Antibody Fv design against a Solwaraspora monooxygenase family protein

The target is an antibiotic biosynthesis monooxygenase family protein from an unclassified Solwaraspora.

Target sequence (residues cited without a prefix): MAAPQTARAPEAPEASQTDQWPESATAYRVLLRMQVKAGQDDQFVRAWCSGAATIAAEAAQLGQSLSRSDTEPGVYYIVSDWTDEASFRDYEQSDRHQEHRARLHPYRESGSMSTMTVVAVRPADAAGPRAGDGAGPPAADGADR

Starting Fv (heavy chain H: and light chain L:, each numbered sequentially): VH: QVQLQQSGADLVRPGASVKLSCTASGFKFTNHLMHWVKQRPEQGLEWIGRIKPRTGETKYAPKFQDKATLTADTSSNTAYLQLSSLTSEDTAVYYCGRGVSISSWGQGTTLTVSS VL: DIVMTQSQKLMSTSVGDRVSITCKASQIVDELVAWYQQKPGQSPKPLIYLASVRRTGVPDRFTGSGSGTDFTLTINNVQSDDLADYFCLQYEVEPLTFGAGTKLELK

Predicted structure:
């Protein structure tokens, strides 16, 4: 039930804006582990990217990422966040999910799923880190990193 | 609440065609796969195929490729199974189902092909 | 086509027992297996999907396990209402294929 972000939050407007990390902190999170067939990493990544826009259009979808494991050869992880479990389960049964799975299937050997609920979030401080930071503050992409 | 209401029992002659219906409510019809499954008395379940109501795209099990035709009418939220050139082997209960894992089932339609 | 084998066609049990119904896939299907209960004259009732995820309203005494090719539906504390046919389904690859079923009856 924690809402929001930064006690450091500035005055009325900025404090309100920096507290826009809402109950998405309580998101329903799906973690997929995919073993990709040897030599087909590039094809798998391209297939995922080509289908990702469809998933991003789901109203209950809060975001997703594809990561390559640094320690498990050929393994990729997909993290996707949803507003609630019921919405994810409805998507899971949909034709759009079937199409996304079908795009990936030729390039993967196996897969598994874990689900979880995000129970707390601590956003990074917006003001930028102190040490050594006087040099080159990348102002922009606050959400980066 | 997801509901799949199927058409009533039918008795038909060999060689004829029949069209079975499955009317959906409680979910967005165009967002999910619709499946058809055959069950003969004292036998297991056989997947006939599925349709994507959004696009009309179908997939059939090989043994039903020349027997079954799946269609969907998005204005009435109804999926159809048409069976042609009926024989006694087509006597069965036919179910419709929704979703990737077939998460909801209709009540079934008994088809009897009487020689 | 992927063959789903339920090696036991008939299993006899007693109320209160633990029963395990098995299903073996001829190829890897990951966790994409569902389990159904069917009583005479009724449509299949979904119990479990994704090998182990229980459908809403299904009692805790029904559990699913397995991945890859070997899957198990376990019924703890069997009750008379659990006497039925049980089918597995793989939905990893089209065409979808069902096991032939396991009938659970009282001793």
């Amino acid at each position: 039930m924690a809402a929001p972000q930064t006690a450091r939050a500035p005055e009325a407007p900025e404090a309100s804006q920096t507290d826009q990390w809402p109950e998405s902190a309580t998101a329903y999170r799906v973690l997929l582990r995919m073993q990709v067939k040897a030599g087909q990493d590039d094809q798998f990544v391209r297939a995922w990217c080509s289908g990702a826009a469809t998933i991003a259009a789901e109203a209950a979808q809060l975001g997703q990422s594809l990561s390559r494991s640094d320690t498990e050869p050929g393994v990729y992880y997909i993290v996707s966040d949803w507003t609630d479990e019921a919405s994810f389960r409805d998507y899971e049964q949909s034709d759009r999910h079937q199409e996304h799975r079908a795009r990936l299937h030729p390039y993967r050997e196996s897969g598994s799923m874990s689900t979880m609920t995000v129970v707390a979030v601590r956003p990074a401080d917006a003001a930028g880190p102190r040490a050594g930071d006087g040099a080159g503050p990348p102002a922009a992409d606050g959400a980066d990193r | 609440q997801v509901q799949l209401q199927q058409s009533g029992a039918d008795l038909v002659r060999p060689g004829a065609s029949v069209k079975l219906s499955c009317t959906a409510s409680g979910f967005k019809f165009t967002n999910h796969l619709m499946h058809w499954v055959k069950q003969r008395p004292e036998q297991g379940l056989e997947w006939i195929g599925r349709i994507k109501p959004r696009t009309g795209e179908t997939k059939y099990a090989p043994k039903f490729q020349d027997k079954a035709t799946l269609t969907a009418d998005t204005s009435s939220n109804t999926a159809y199974l048409q069976l042609s050139s009926l024989t006694s082997e087509d006597t069965a209960v036919y179910y419709c189902g929704r979703g990737v894992s077939i998460s909801s089932w209709g009540q079934g339609t008994t088809l009897t092909v009487s020689s | 086509d992927i063959v789903m084998t339920q090696s036991q066609k008939l299993m006899s049990t007693s109320v209160g027992d633990r029963v395990s119904i098995t299903c073996k896939a001829s190829q890897i299907v990951d966790e994409l297996v569902a389990w159904y209960q069917q009583k005479p004259g009724q449509s299949p009732k979904p119990l479990i999907y994704l090998a182990s995820v229980r459908r809403t309203g299904v009692p805790d005494r029904f559990t699913g396990s397995g991945s890859g090719t070997d899957f198990t539906l376990t019924i703890n504390n069997v009750q008379s209402d659990d006497l039925a046919d049980y089918f597995c389904l793989q939905y990893e690859v089209e065409p979808l294929t069902f096991g032939a079923g396991t009938k659970l009856e009282l001793k």

All structures and outcomes here are predictions from a structural model, plausible but unverified by experiment.

Round 1 makes the replacements L:L32E and L:T56V. L:Leu32 only grazes Arg101, and L:Thr56 has no stable target contact. The variant scores above the starting design and becomes the parent, the base for further replacements. L:Glu32 brushes Arg101 and Arg145, while L:Val56 stays clear. An acid may suit these basic neighbours, though such faint contacts explain little.

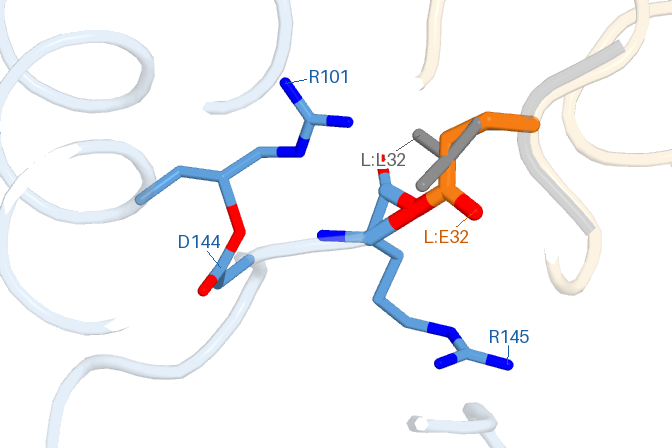
L:L32E near Arg101, Asp144 and Arg145, with the old side chain gray, the new one orange and target residues blue. The close-ups each come from a single predicted structure, whose polar contacts are dashed; only those that persist from model to model count as bonds in the text.

Round 2 combines H:L33Y, H:R54E and H:V100N. H:Leu33 rests against Asp95 and Gln98, H:Arg54 salt-bridges Asp95 close to Arg96, and H:Val100 holds Gln93 through packing and backbone hydrogen bonds. The result ranks lower, so the parent stays. H:Tyr33 and H:Asn100 add hydrogen bonds, but H:Glu54 faces Asp95 with a like charge, which may outweigh them.

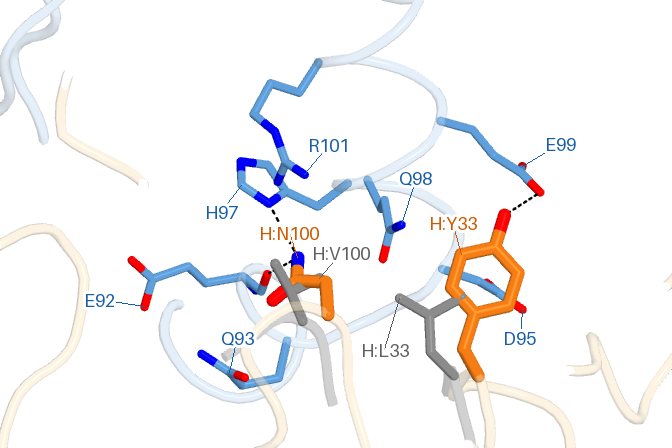
H:V100N and H:L33Y among Glu92, Gln93, Asp95, His97, Gln98 and Glu99.

Round 3 tries H:N31L, H:L33H and L:D30E. H:Asn31 hydrogen-bonds to Arg96 and the Asp95 backbone, H:Leu33 lies on Asp95 and Gln98, and L:Asp30 salt-bridges Arg108 while touching Ser110 and Gly111. This design scores far below the parent and is dropped. It has no reliable modelled pose, so the cause is unclear.

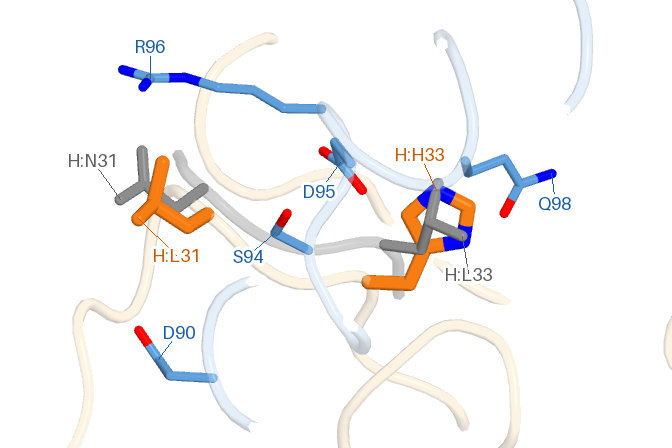
H:N31L and H:L33H beside Asp95, Arg96 and Gln98.

Round 4 brings H:H32N, H:R54K and H:S101I. H:His32 hydrogen-bonds to Asp90 and the Gln93 backbone, H:Arg54 pairs with Asp95, and H:Ser101 hydrogen-bonds to Gln93. The variant underperforms in silico and is set aside. H:Asn32 hardly reaches Gln93, H:Lys54 misses the salt bridge, and H:Ile101 keeps only its backbone bond. Together these lost polar contacts probably account for the decline.

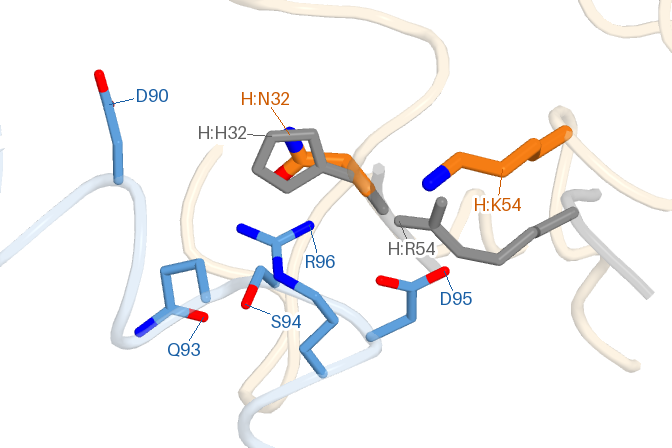
H:H32N and H:R54K with Asp90, Gln93, Asp95 and Arg96.

Round 5 pairs H:V100A with L:E31K. H:Val100 sits against Gln93, and L:Glu31 against Ser112. The pair ranks far lower than the parent and is discarded. No dependable pose emerges, but reduced packing at Gln93 or a lysine near the basic Arg108 could be responsible.

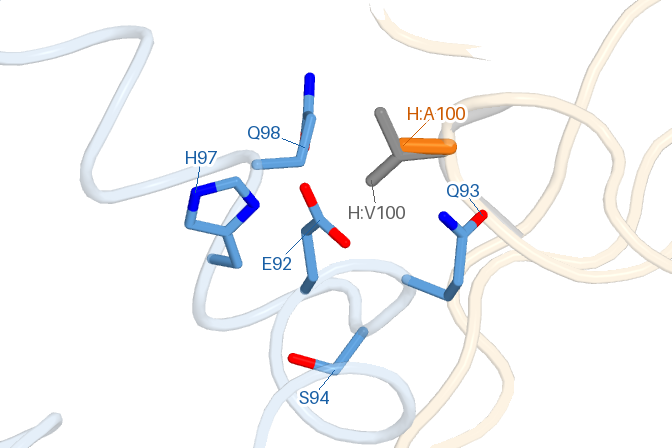
H:V100A beside Glu92, Gln93, His97 and Gln98.

Round 6 makes H:R54F and H:G99D. H:Arg54 bridges to Asp95, while H:Gly99 in CDR-H3 just skims Gln93. The parent outperforms this variant by a wide margin in silico and is retained. The variant's placement is uncertain; phenylalanine cannot form the salt bridge, and aspartate may disturb the loop.

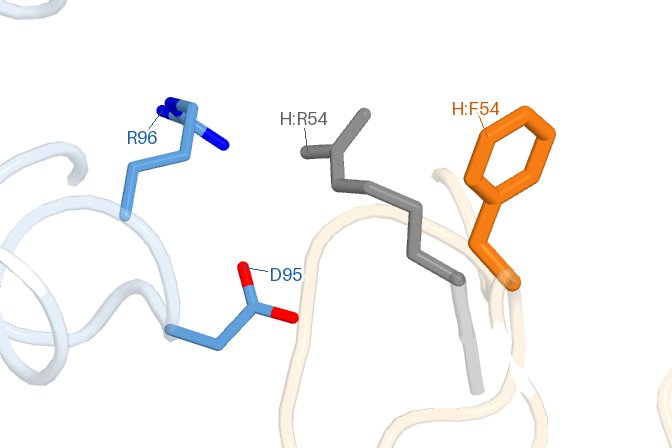
H:R54F next to Asp95 and Arg96.

Round 7 replaces the same neighbours of Asp95 and Gln93 through H:R54S and H:G99A. It too scores far below the parent and is dropped, with no trustworthy pose. Since small side chains also fare badly, the design may need the arginine, the glycine's backbone freedom, or both.

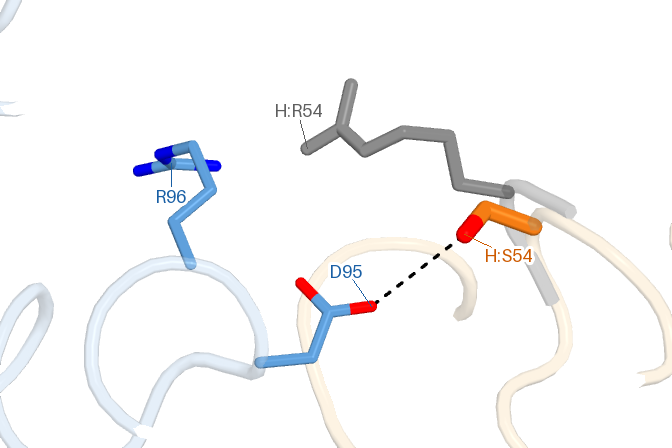
H:R54S next to Asp95 and Arg96.

Round 8 tests H:K52Y and L:E31Q. H:Lys52 touches Asp95, hydrogen-bonds to Gln98 and salt-bridges Glu99, while L:Glu31 meets Ser112. The design ranks far lower, leaving the parent in place. Its pose is unresolved, though removing a positive charge from between two target acids is a plausible cost.

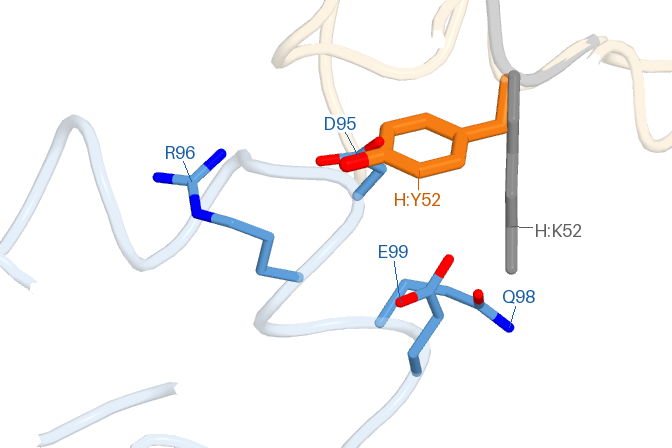
H:K52Y near Asp95, Gln98 and Glu99, with the variant laid onto the parent's pose.

Round 9 introduces H:H32S, H:S103D and L:E32F. H:His32 nestles against Asp90, Gln93 and Ser94, H:Ser103 contacts Gln93, and L:Glu32 brushes Arg101 and Arg145. The combination scores below the parent and is not kept. L:Phe32 leans on Arg101 and Arg108, and H:Asp103 still meets Gln93, but H:Ser32 merely grazes Asp95. As in round 4, losing the histidine is a likely factor.

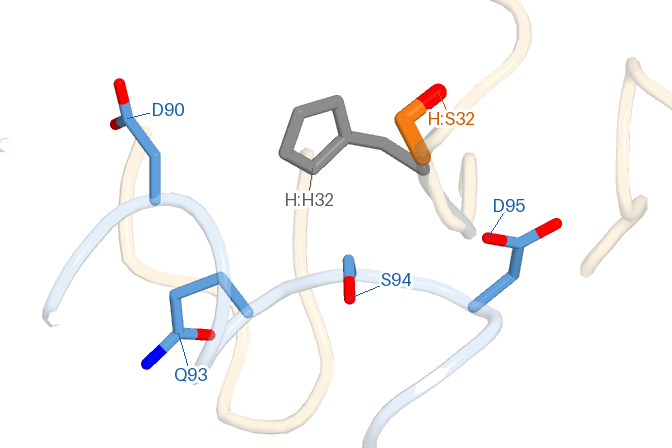
H:H32S with Asp90, Gln93, Ser94 and Asp95.

Round 10 makes L:D30S and L:E94S. L:Asp30 engages Arg108, Ser110 and Gly111, whereas L:Glu94 scarcely reaches Gln98. The variant ranks about level with the parent, which stays. Neither serine makes much contact, but L:Glu31 takes over the Arg108 salt bridge and the Gly111 backbone hydrogen bond, apparently compensating.

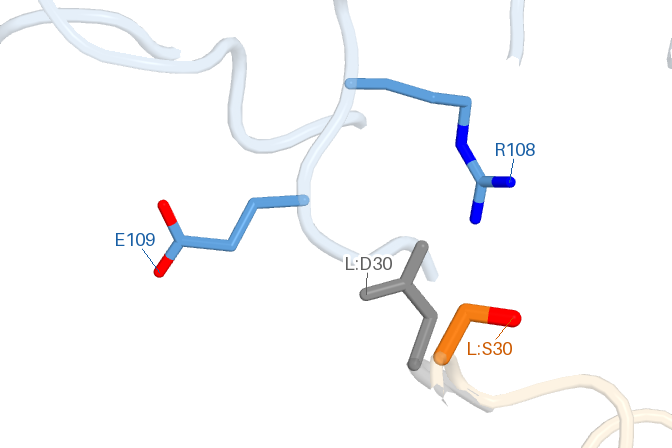
L:D30S by Arg108 and Glu109, with the parent laid onto the new pose.

Round 11 applies L:D30L and L:E32Q to the aspartate that bridges Arg108 and the glutamate that grazes Arg101. It underperforms in silico and is discarded. L:Leu30 lies against Arg108 and Glu109, L:Gln32 makes only faint contacts, and L:Glu31 again picks up Arg108. However, H:Leu33 and H:Lys52 lose contacts with Gln98, suggesting that added bulk or lost charge shifts the fit.

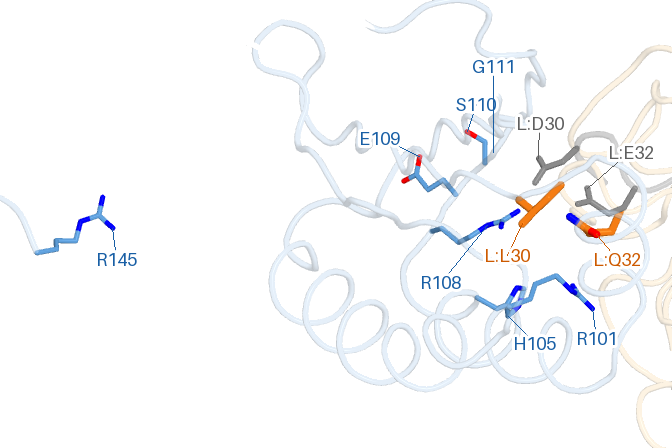
L:D30L and L:E32Q among Arg101, His105, Arg108, Glu109 and Gly111.

Round 12 tries L:D30A and L:L50A. L:Asp30 holds Arg108, Ser110 and Gly111, and L:Leu50 rests on Met113. This design ranks higher and becomes the parent. L:Ala30 fits against Ser110 and L:Ala50 has no lasting contact, while L:Glu31 bridges Arg108 and L:Ile28 reaches Glu109. A small nonpolar residue may let CDR-L1 settle along this strand, though neither replacement is tested alone.

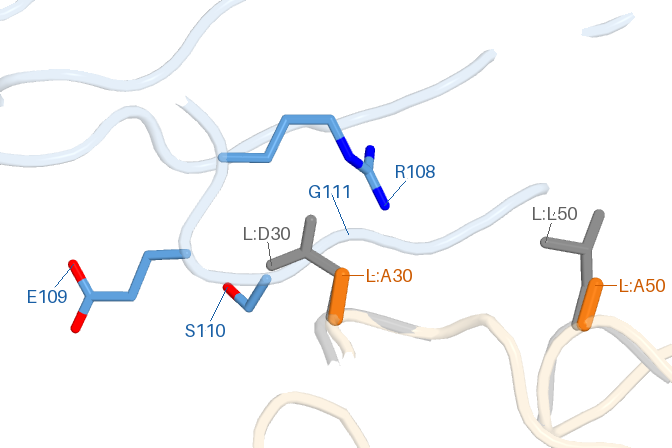
L:D30A and L:L50A with Arg108 through Gly111, the previous parent laid onto the new pose.

Round 13 combines H:S103A and L:E92Y. H:Ser103 touches Gln93, while L:Glu92 salt-bridges Arg101 and Arg108 and hydrogen-bonds to His105. The variant outperforms the parent in silico and succeeds it. H:Ala103 still meets Gln93, L:Tyr92 lies against His105 and bonds to it through its own backbone, and L:Glu32 gains a hydrogen bond to His105. An aromatic ring may suit the histidine, with the CDR-L1 acids making the lost bridges dispensable.

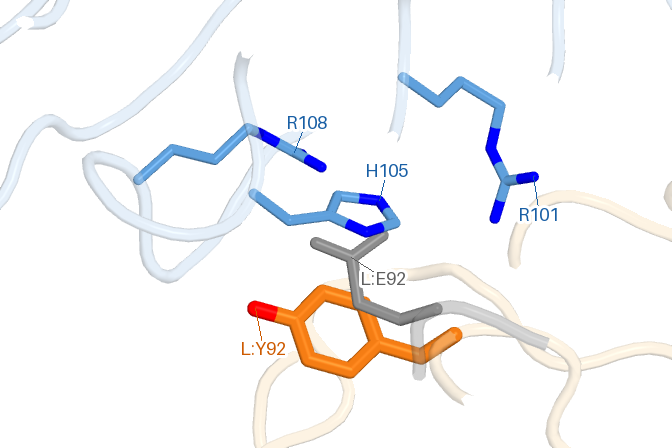
L:E92Y beside Arg101, His105 and Arg108.

Round 14 makes L:I28L and L:A50L. L:Ile28 contacts Glu109, and L:Ala50 only skims Met113. The two designs score about the same, and the parent is retained. L:Leu28 keeps the Glu109 contact and L:Leu50 restores packing with Met113, which therefore seems to matter little.

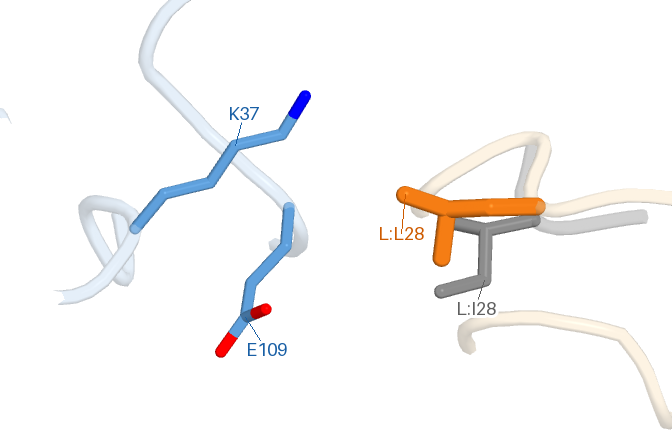
L:I28L near Lys37 and Glu109.

Round 15 brings H:N31K, L:I28L and L:R55Q. H:Asn31 hydrogen-bonds to Arg96 and the Asp95 backbone, L:Ile28 touches Glu109, and L:Arg55 grazes Gln93. The result scores above the parent and is adopted. H:Lys31 keeps the backbone bond and adds salt bridges to Glu58 and Asp90, while L:Leu28 and L:Gln55 make only light contact. The bridges are the likeliest reason, although the replacements are not separated.

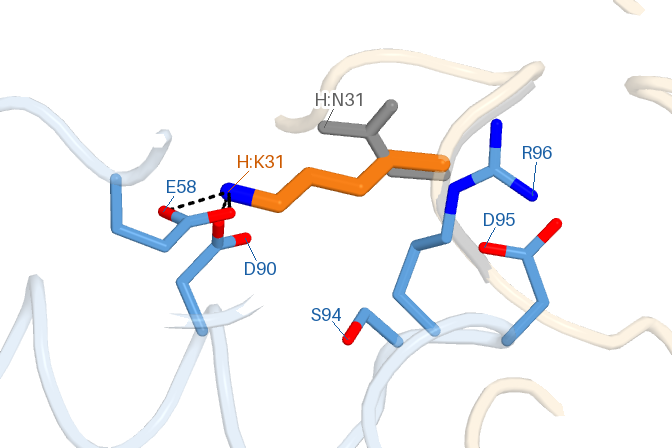
H:N31K with Glu58, Asp90, Ser94, Asp95 and Arg96.

The round 15 design is the best overall and ranks far higher than the start, with a confidently predicted interface. It carries H:N31K, H:S103A, L:I28L, L:D30A, L:L32E, L:L50A, L:R55Q, L:T56V and L:E92Y.

Final sequence: VH: QVQLQQSGADLVRPGASVKLSCTASGFKFTKHLMHWVKQRPEQGLEWIGRIKPRTGETKYAPKFQDKATLTADTSSNTAYLQLSSLTSEDTAVYYCGRGVSIASWGQGTTLTVSS VL: DIVMTQSQKLMSTSVGDRVSITCKASQLVAEEVAWYQQKPGQSPKPLIYAASVRQVGVPDRFTGSGSGTDFTLTINNVQSDDLADYFCLQYYVEPLTFGAGTKLELK

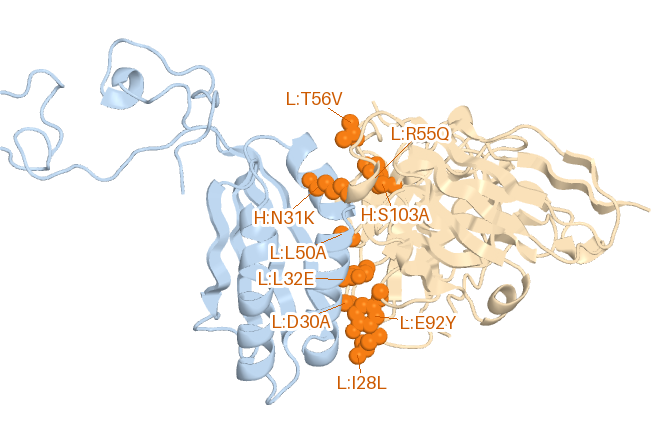
The whole final complex, with the target pale blue, the binder pale orange and side chains that differ from the start as orange spheres.

On the heavy chain, the predictions favor positive charges facing the target's acids: H:Lys31 for Glu58 and Asp90, H:Lys52 for Glu99, and H:Arg54 for Asp95. They also favor keeping H:His32 on Asp90, nonpolar H:Leu33 on Asp95 and Gln98, and the compact H:Gly99, H:Val100 and H:Ser101 segment at Gln93.

On the light chain, they favor the acids L:Glu31 and L:Glu32, which in the final model both bridge Arg101 and Arg108, along with small L:Ala30 and aromatic L:Tyr92 against His105. They argue against replacing H:His32, H:Lys52 or H:Arg54, enlarging H:Gly99, putting a long side chain at L:30, or removing the negative charge at L:31 or L:32. Because every round combines replacements, these preferences for single positions remain inferences.